Side-chain replacements in a minibinder against a bacterial HPt domain

Our target is a bacterial histidine-containing phosphotransfer (HPt) domain protein: MTDRFRQERIKNYLLNQFNLPAEQIETMIPGFITSLADHLAKLEEAFHGGDLEKLGRAGHTIKGALLNLGLHECADLAYEIEKKGKKQQGDSELERLFVTLRDTLQPYLQ

Our starting design is a minibinder of 88 residues: MTEEEKERRKRELLREVAAILATSKDPERVKRAIERLEKLEKLDLSLLRVVYEEFDRQIKASGKPYTKQQAERLAKVALKIFEIAEEN

The two are predicted to dock like this:
């Protein structure tokens, strides 16, 4: 279940950024949330699979989705994950970044 | 072709797709219309307004509220545009 206050943050960002009718934004949000959940699942799969190149690409993709939804703090985490994947740095910092991103996003996705 | 002409043709395609979403009874025609968007380059999320305005105009002409199917179709196109815009 998605946290209602978290979806309101995304809705308000999209309303302000794109000046679209609220009714239109509301009809689109469920799809955006599902897409974000799919991107997080792919990121998690790459992280647990140890494929750092795949992780870098998944980090890049979820970063783009997060920016489009105005979740800039999460996008910064995704960018750090992208960089570590591309640099082949599978260390304890990467694990901490992933866990932080996952935990921060969960209220938006439930 | 100028950048202005490319943008005009992009908007024309989006309006055509929006009209099909709003009016077609054929799911395969709707599916093919959405797939045409995959050939577009450099979409951005602001183009959702173009799709919504035409979709809404078509439905208002009928005098009826949106059906569940129509709302789902609009959401699918919005998701496609969102996904293409991620690559910017």
């Amino acid at each position: 279940m998605t946290d209602r206050f978290r979806q309101e943050r995304i809705k308000n960002y999209l309303l302000n950024q794109f000046n679209l009718p609220a009714e239109q934004i509301e009809t689109m949000i469920p799809g955006f949330i599902t897409s974000l959940a799919d991107h997080l699942a792919k990121l998690e799969e790459a992280f647990h699979g140890g494929d750092l190149e795949k992780l870098g690409r998944a980090g890049h993709t979820i970063k783009g989705a997060l920016l489009n939804l105005g979740l800039h703090e999460c996008a910064d985490l995704a960018y750090e994950i992208e960089k570590k994947g591309k640099k082949q740095q599978g260390d304890s910092e990467l694990e901490r970044l992933f866990v932080t991103l996952r935990d921060t996003l969960q209220p938006y996705l439930q | 072709m100028t950048e202005e002409e490319k943008e005009r043709r992009k908007r024309e395609l989006l309006r055509e797709v929006a009209a099909i979403l709003a009016t077609s009874k054929d799911p395969e025609r709707v599916k093919r219309a959405i797939e045409r968007l995959e050939k577009l380059e450099k979409l951005d999320l602001s183009l959702l307004r173009v799709v919504y305005e035409e979709f809404d105009r078509q439905i208002k002409a009928s005098g009826k509220p949106y059906t569940k199917q129509q709302a789902e179709r609009l959401a699918k196109v919005a998701l496609k545009i969102f996904e293409i815009a991620e690559e910017n």

Let's look at the site. A target loop, F18 to P21, leads into a helical stretch carrying E23, Q24, T27, M28, G31, F32, S35 and H39. Another helical stretch of the target supplies H60, T61, G64, A65, N68 and L69. The starting binder meets this surface with L45, L48, R49 and Y52 from helix 3, and A78, F82 and E86 from helix 4.

Every structure and outcome here is computed, with no affinity measurement to back it. We compare each variant with the working design, meaning the best one so far.

1. We begin with A71F, in helix 4, which comes out far ahead in the prediction. The alanine has no lasting contact with the target, whereas phenylalanine lies against target E23 and Q24 and makes a backbone hydrogen bond to Q24. The ring plausibly covers the carbon-rich stems of these polar side chains. Other contacts shift too, and may share in the gain: binder L79 meets target F32 as binder A78 leaves it, and binder E87 hydrogen-bonds to target T61. We carry A71F forward.

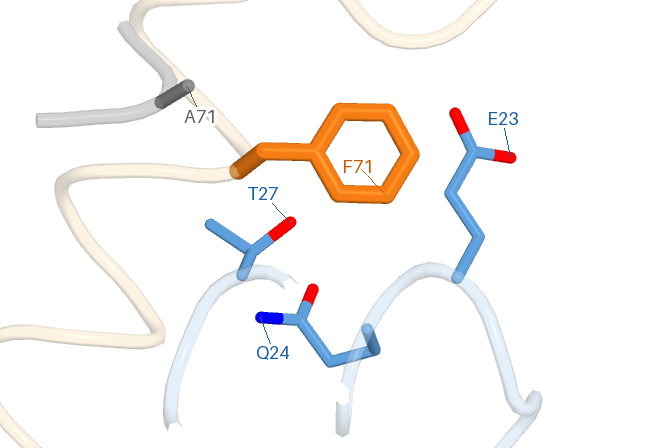
A71F beside target E23, Q24 and T27, with the old side chain in gray, the new one in orange and the target's residues in blue. Each close-up shows one of several predicted models, with close polar atoms joined by dashes; the description keeps to bonds found in a majority of the models.

2. A85M, farther along helix 4, is strongly disfavored by the calculation. Alanine only grazes target N68. Methionine settles against it, but binder L45 loses its own contact with that residue. The longer side chain may simply displace a neighbor, so a new contact need not be a net gain. We keep A85.

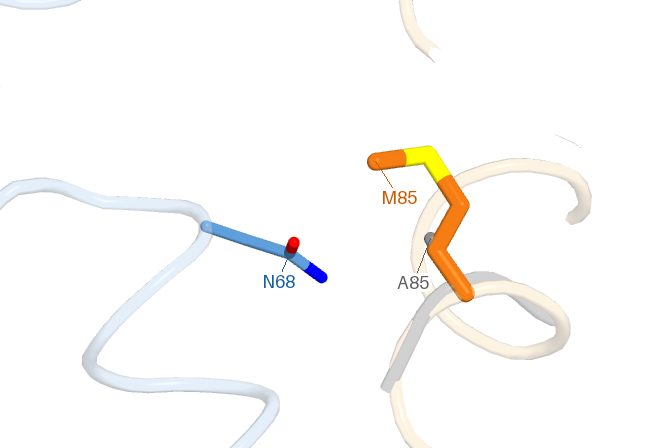
A85M shown with target N68.

3. With A75V, also in helix 4, the variant falls far behind in the prediction. The alanine rests on target T27 and M28, and with valine no reliable bound arrangement emerges. We can only infer the reason: the helices probably approach too closely here for a branched side chain, and valine is also a poorer helix former. Alanine stays.

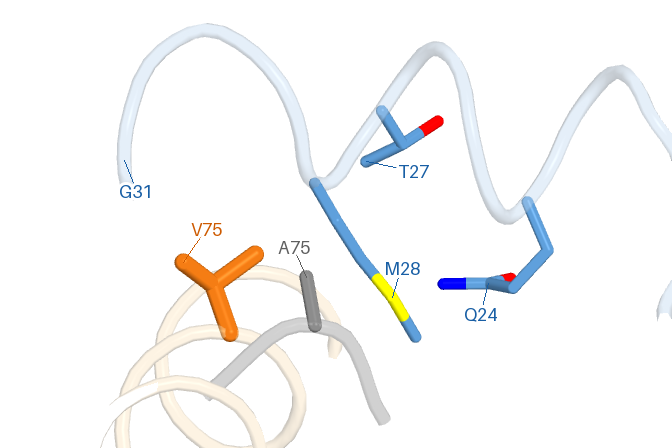
A75V among target Q24, T27, M28 and G31.

4. E86A, near the end of helix 4, is superior by the score. Glutamate hydrogen-bonds to target H39 and lies against H39, G64 and A65; alanine retains only target A65. Elsewhere, binder R49 gains a hydrogen bond to the backbone of target N19, and binder L74 and A78 reach target M28 and F32, respectively, while binder L48, A75 and L79 give up some packing. The benefit may come from this reseating more than from the alanine itself. The working design now holds A71F and E86A.

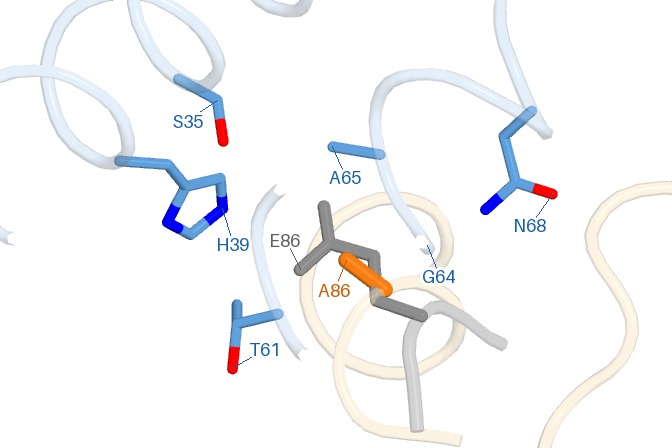
E86A with nearby target residues, including H39, G64 and A65.

5. Next is F82D in helix 4, and it is far inferior by the score. The phenylalanine sits among target F32, S35, A65, N68 and L69, bridging both helical stretches of the site. With aspartate, the binder has no dependable placement. Burying a short, charged group on this largely nonpolar patch is likely to be costly, and we retain F82.

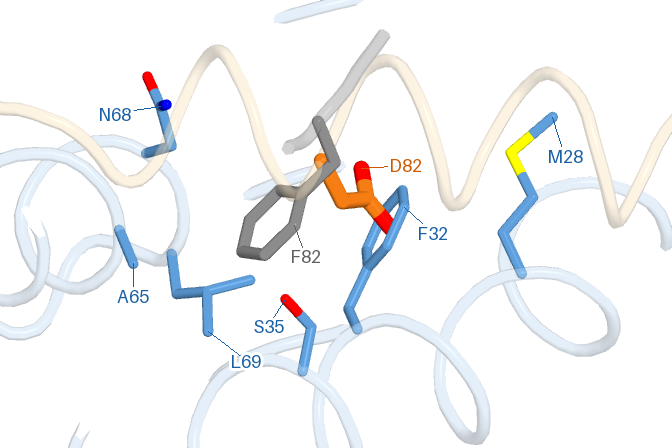
F82D laid onto the earlier design's pose, near target M28, F32, S35, A65, N68 and L69.

6. At the same position, F82M comes out far behind in the prediction. Methionine still reaches target F32, N68 and L69, but misses S35 and A65. Binder A75 and L79 pick up packing, while binder R49 loses its bond to the backbone of target N19. Being hydrophobic is apparently not enough: a flexible chain seems a poor substitute for a broad, flat ring. The replacement is dropped.

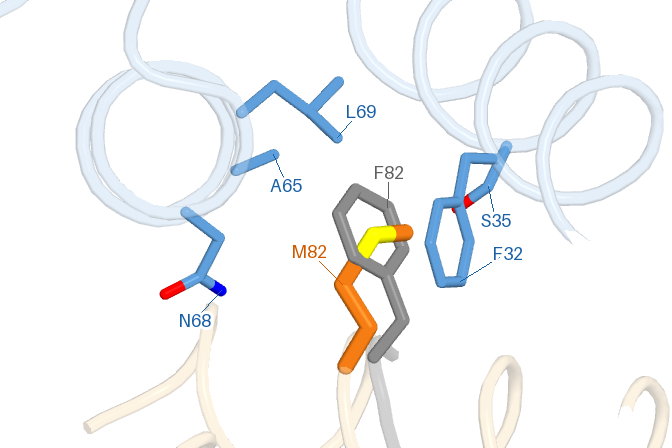
F82M surrounded by target F32, S35, A65, N68 and L69.

7. One residue along, E83G is heavily disfavored by the calculation. Glutamate merely brushes target S35 and glycine makes no stable contact, so the local change explains little. Over on helix 3, however, binder R49 loses its hydrogen bonds to the backbone of target F18 and N19. Glycine tends to loosen a helix, which could unsettle the wider interface. We keep E83.

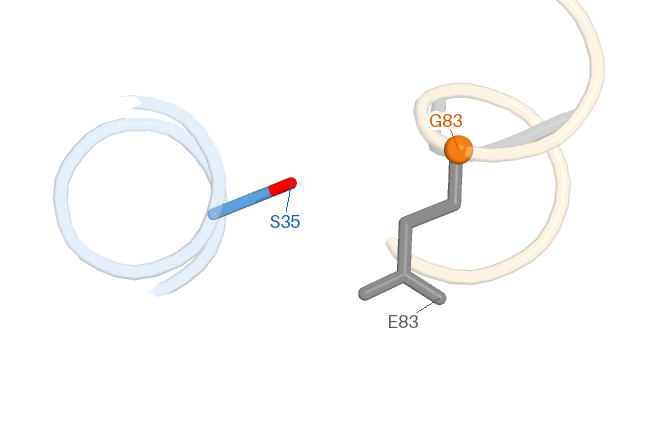
E83G next to target S35.

8. Moving to helix 3, L45S comes out about level in the prediction. Leucine leans on target F18 and N68, which serine hardly reaches. Binder R49 shifts its hydrogen bonding from the backbone of target F18 and N19 to that of Q17, and binder L48 takes up contact with target F18. Such adjustments may make up for the missing leucine. The working design is unchanged.

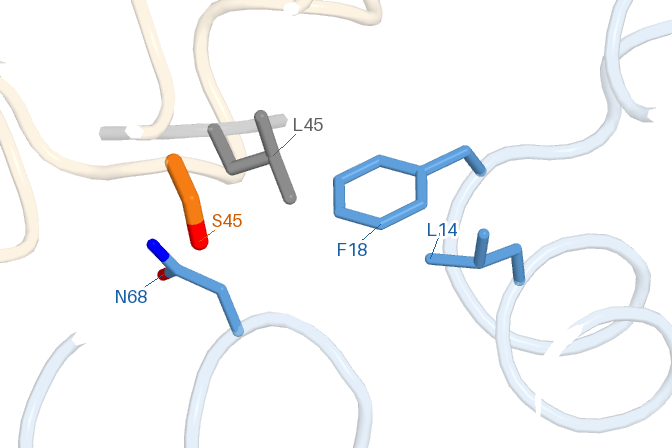
L45S with target L14, F18 and N68.

9. Back in helix 4, F82L proves far inferior by the score. Leucine holds on to target F32 and N68 but loses S35, A65 and L69. As with methionine, binder A75 and L79 gain packing and binder R49 lets go of the backbone of target N19. The shared pattern suggests that these aliphatic side chains underfill the space the ring occupies. Phenylalanine remains.

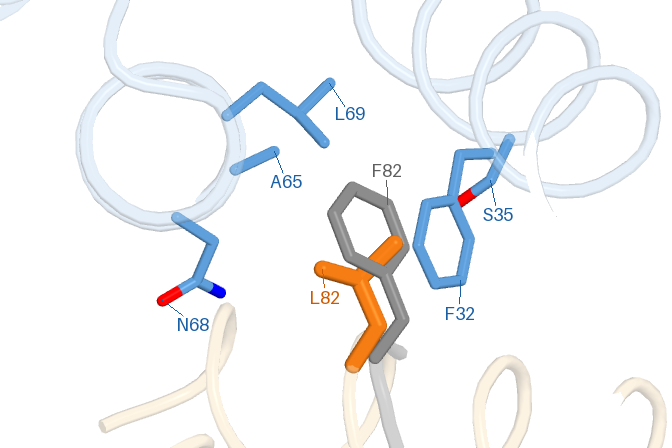
F82L facing target F32, S35, A65, N68 and L69.

10. The calculation strongly disfavors F82H. Where phenylalanine spans the patch around target F32 and L69, histidine yields no trustworthy model of the complex. Histidine is aromatic, but it is smaller and its nitrogens need hydrogen-bond partners. We can infer that the ring's size and nonpolar character matter along with its flatness, and we set this variant aside.

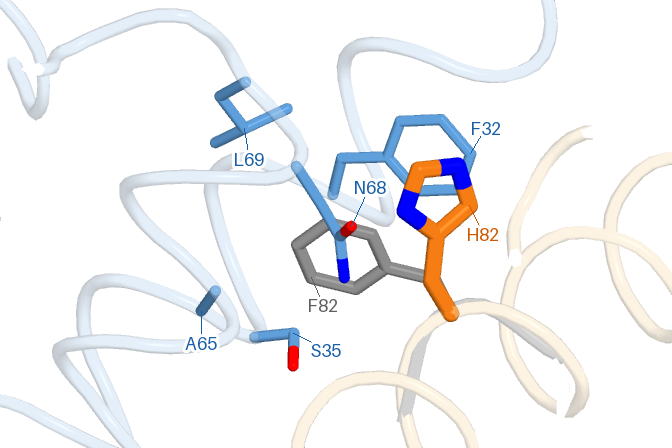
F82H laid onto the earlier design's pose, with target F32, S35, A65, N68 and L69.

11. N88S, at the binder's C-terminus, is roughly equal by the score. The asparagine residue makes a backbone hydrogen bond with target H60, while serine only skims that residue. A bond at a mobile, solvent-exposed chain end often contributes little, which may be the case here. We stay with N88.

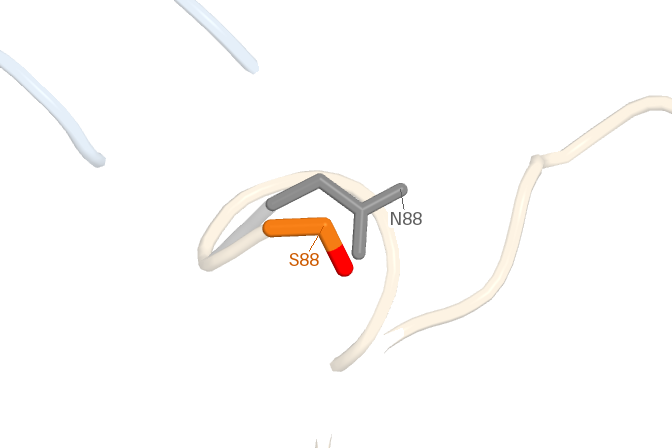
N88S, with no target residue close enough to be drawn.

12. L48W, in helix 3, lands far behind in the prediction. Leucine is in only glancing contact with target L20, M28 and F32, and tryptophan presses against L20 and M28. That looks like better packing, so the contacts don't explain the loss. The bulky ring might strain the binder's own helix packing. We keep the leucine.

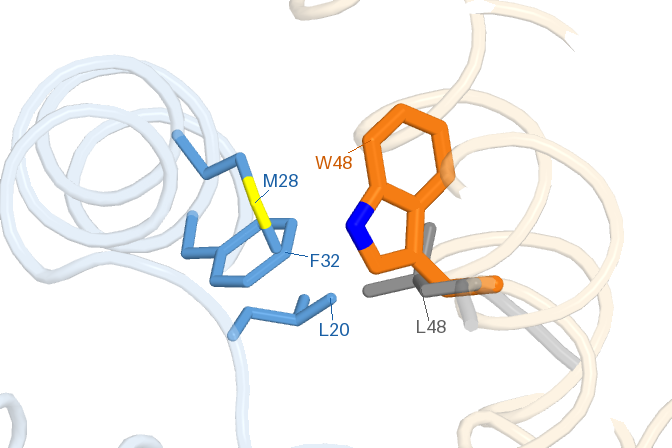
L48W alongside target L20, M28 and F32.

13. A turn farther on, Y52L is inferior by the score. Tyrosine covers target L20, P21 and Q24, whereas leucine contacts target L20 and M28. Among the surrounding shifts, binder Y66 gains a hydrogen bond to target Q24, but binder F71 comes off that residue and binder R49 loses its bond to target N19. The ring may be better shaped for the corner where the target's loop meets its helix. Y52 is retained.

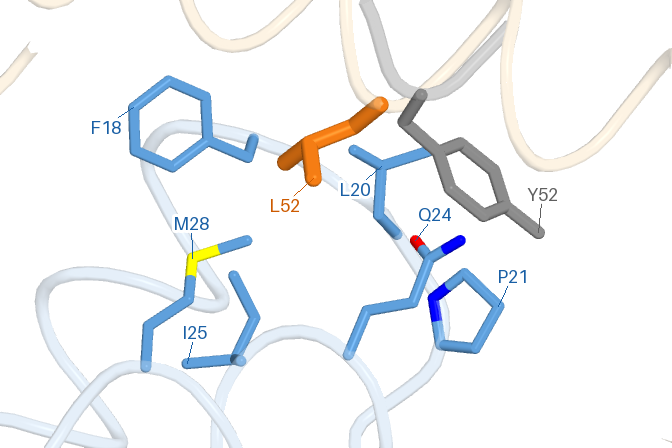
Y52L with nearby target residues, including L20, P21, Q24 and M28.

14. Now take L45K, which the calculation disfavors by a wide margin. Leucine lies between target F18 and N68; with lysine, the model cannot settle on a bound position. Since serine is tolerated here, losing the leucine is unlikely to be the whole cause. More probably, a long, charged side chain is hard to accommodate in this partly nonpolar spot. L45 stays.

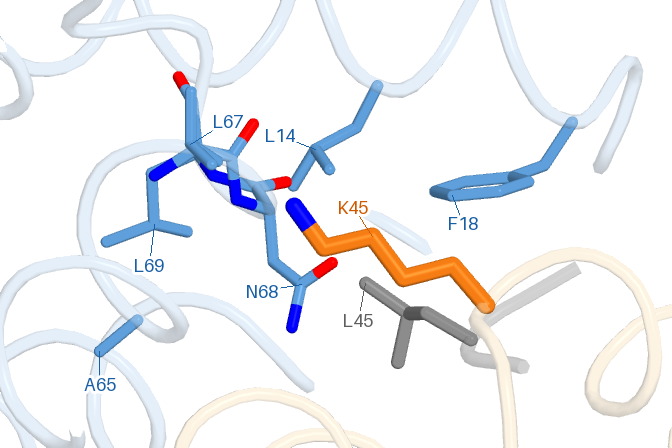
L45K laid onto the earlier design's pose, near target residues including L14, F18 and N68.

15. F82N comes out far behind in the prediction. The ring's packing around target F32, A65 and L69 gives way to a complex with no reliable geometry. Asparagine is close to aspartate in size but neutral, so charge alone cannot account for the pattern at this position. Loss of a large nonpolar surface fits all these replacements, and we keep F82.

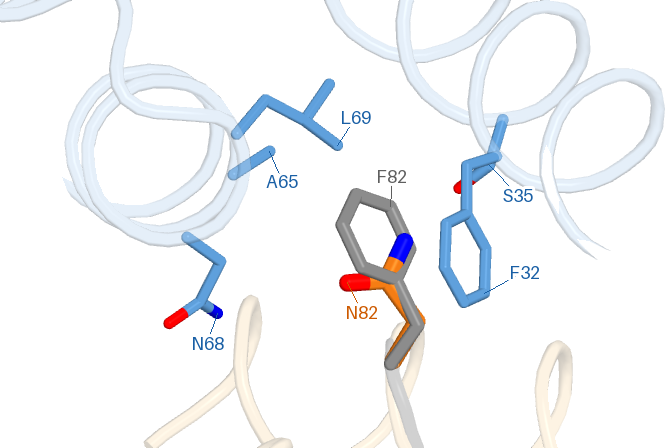
F82N laid onto the earlier design's pose, among target F32, S35, A65, N68 and L69.

16. A78R, in the middle of helix 4, is far inferior by the score. Alanine nestles against target M28 and F32. Arginine keeps target M28 and adds a hydrogen bond to Q24, but loses F32, and binder F71 no longer rests on target E23 and Q24. The new bond seems a poor trade for the close fit that a small residue allows. We leave A78 in place.

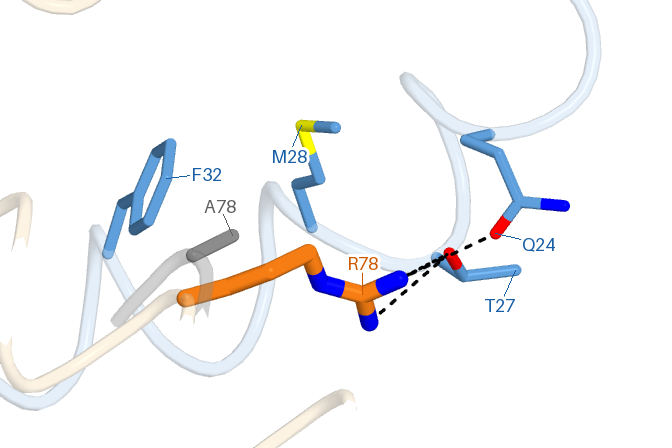
A78R beside target Q24, T27, M28 and F32.

17. L74F, a turn earlier in that helix, is favored by the calculation. Leucine contacts target Q24 and M28; phenylalanine keeps both and extends to target L20. Binder F71 also regains its backbone hydrogen bond to target Q24, and binder A75 meets target T27 again. The ring appears to fill available room without pushing its neighbors away. L74F joins A71F and E86A in the working design.

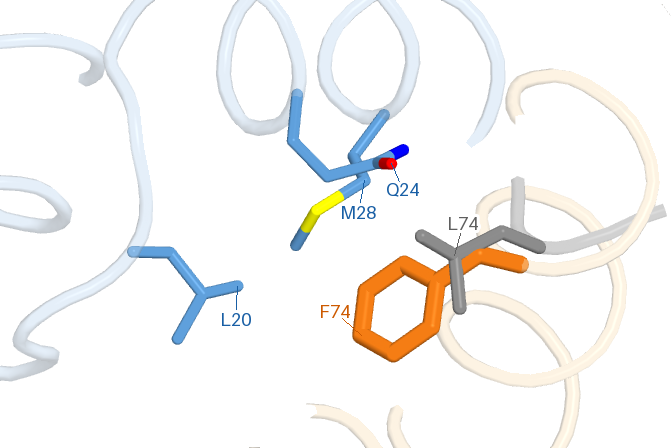
L74F with target L20, Q24 and M28.

18. A86E restores the starting glutamate and finishes about even in the prediction. The hydrogen bond to target H39 returns, as does packing with H39 and G64 alongside A65. Binder F82 trades target S35 and A65 for target L14 and F18, and binder A78 leaves target F32. Alanine's earlier advantage thus seems to depend on the rest of the design, and in neither comparison does the hydrogen bond bring a net gain. We keep A86.

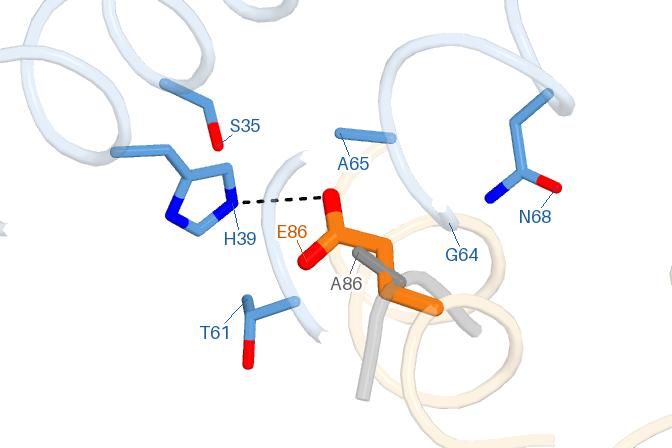
A86E near target residues including H39, G64 and A65.

19. F71G is neither favored nor disfavored by the calculation to any clear degree. Phenylalanine covers target E23, Q24 and T27, with a backbone hydrogen bond to Q24, while glycine just grazes T27. Binder Y52 and Y66 now engage target Q24 and binder L48 meets target M28, although binder F74 and A75 lose some packing. Perhaps, with F74 and A86 present, neighbors can compensate for the ring, but the contacts don't fully explain why it mattered so much earlier. The working design keeps F71.

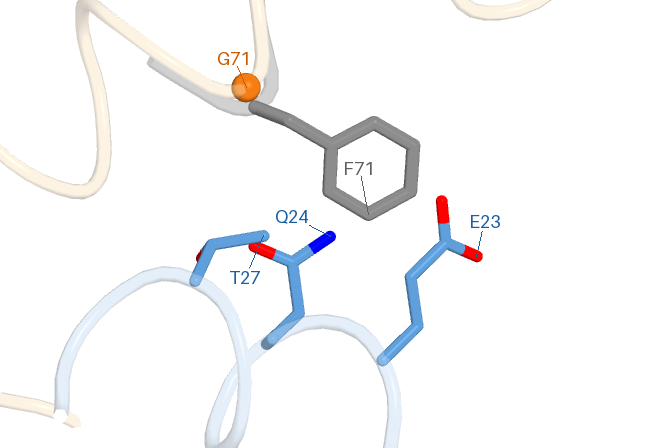
F71G beside target E23, Q24 and T27.

The best design overall combines A71F, L74F and E86A. It comes out far ahead of the start in the prediction, and its interface is modelled with confidence.

Here is its sequence: MTEEEKERRKRELLREVAAILATSKDPERVKRAIERLEKLEKLDLSLLRVVYEEFDRQIKASGKPYTKQQFERFAKVALKIFEIAAEN

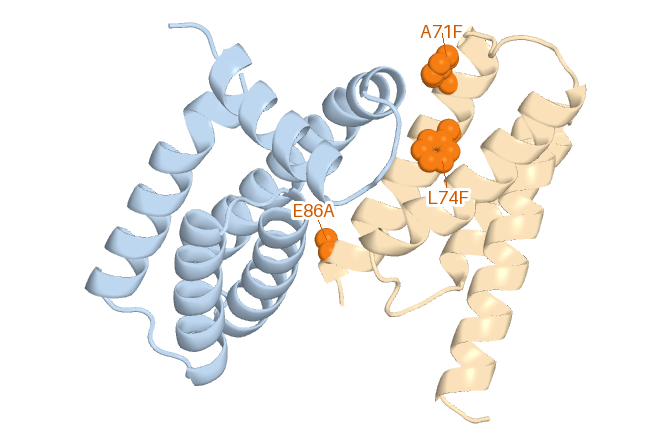
The whole final complex, with the target in pale blue, the binder in pale orange and the side chains that differ from the start as orange spheres.

So what does this target want from a binder? The predictions favor a mostly nonpolar face on helix 4, mixing rings with small side chains. Binder position 82 calls for phenylalanine against target F32, A65, N68 and L69, since every alternative tried falls far behind. Binder positions 75 and 78 favor alanine, close against target T27, M28 and F32. Phenylalanine at binder position 74 extends the packing to target L20. Phenylalanine at 71 and alanine at 86 each help in one setting, yet can be replaced at little predicted cost in another.

On helix 3, the predictions favor tyrosine over leucine at 52, beside target L20 and P21, and leucine over tryptophan at 48. Binder R49 hydrogen-bonds to the backbone of the target's loop, though no variant tests it directly. Serine is tolerated at binder positions 45 and 88. For predicted binding, the things to avoid are added bulk at 48, 75, 78 and 85, lysine at 45, glycine at 83, and smaller or more polar side chains at 82.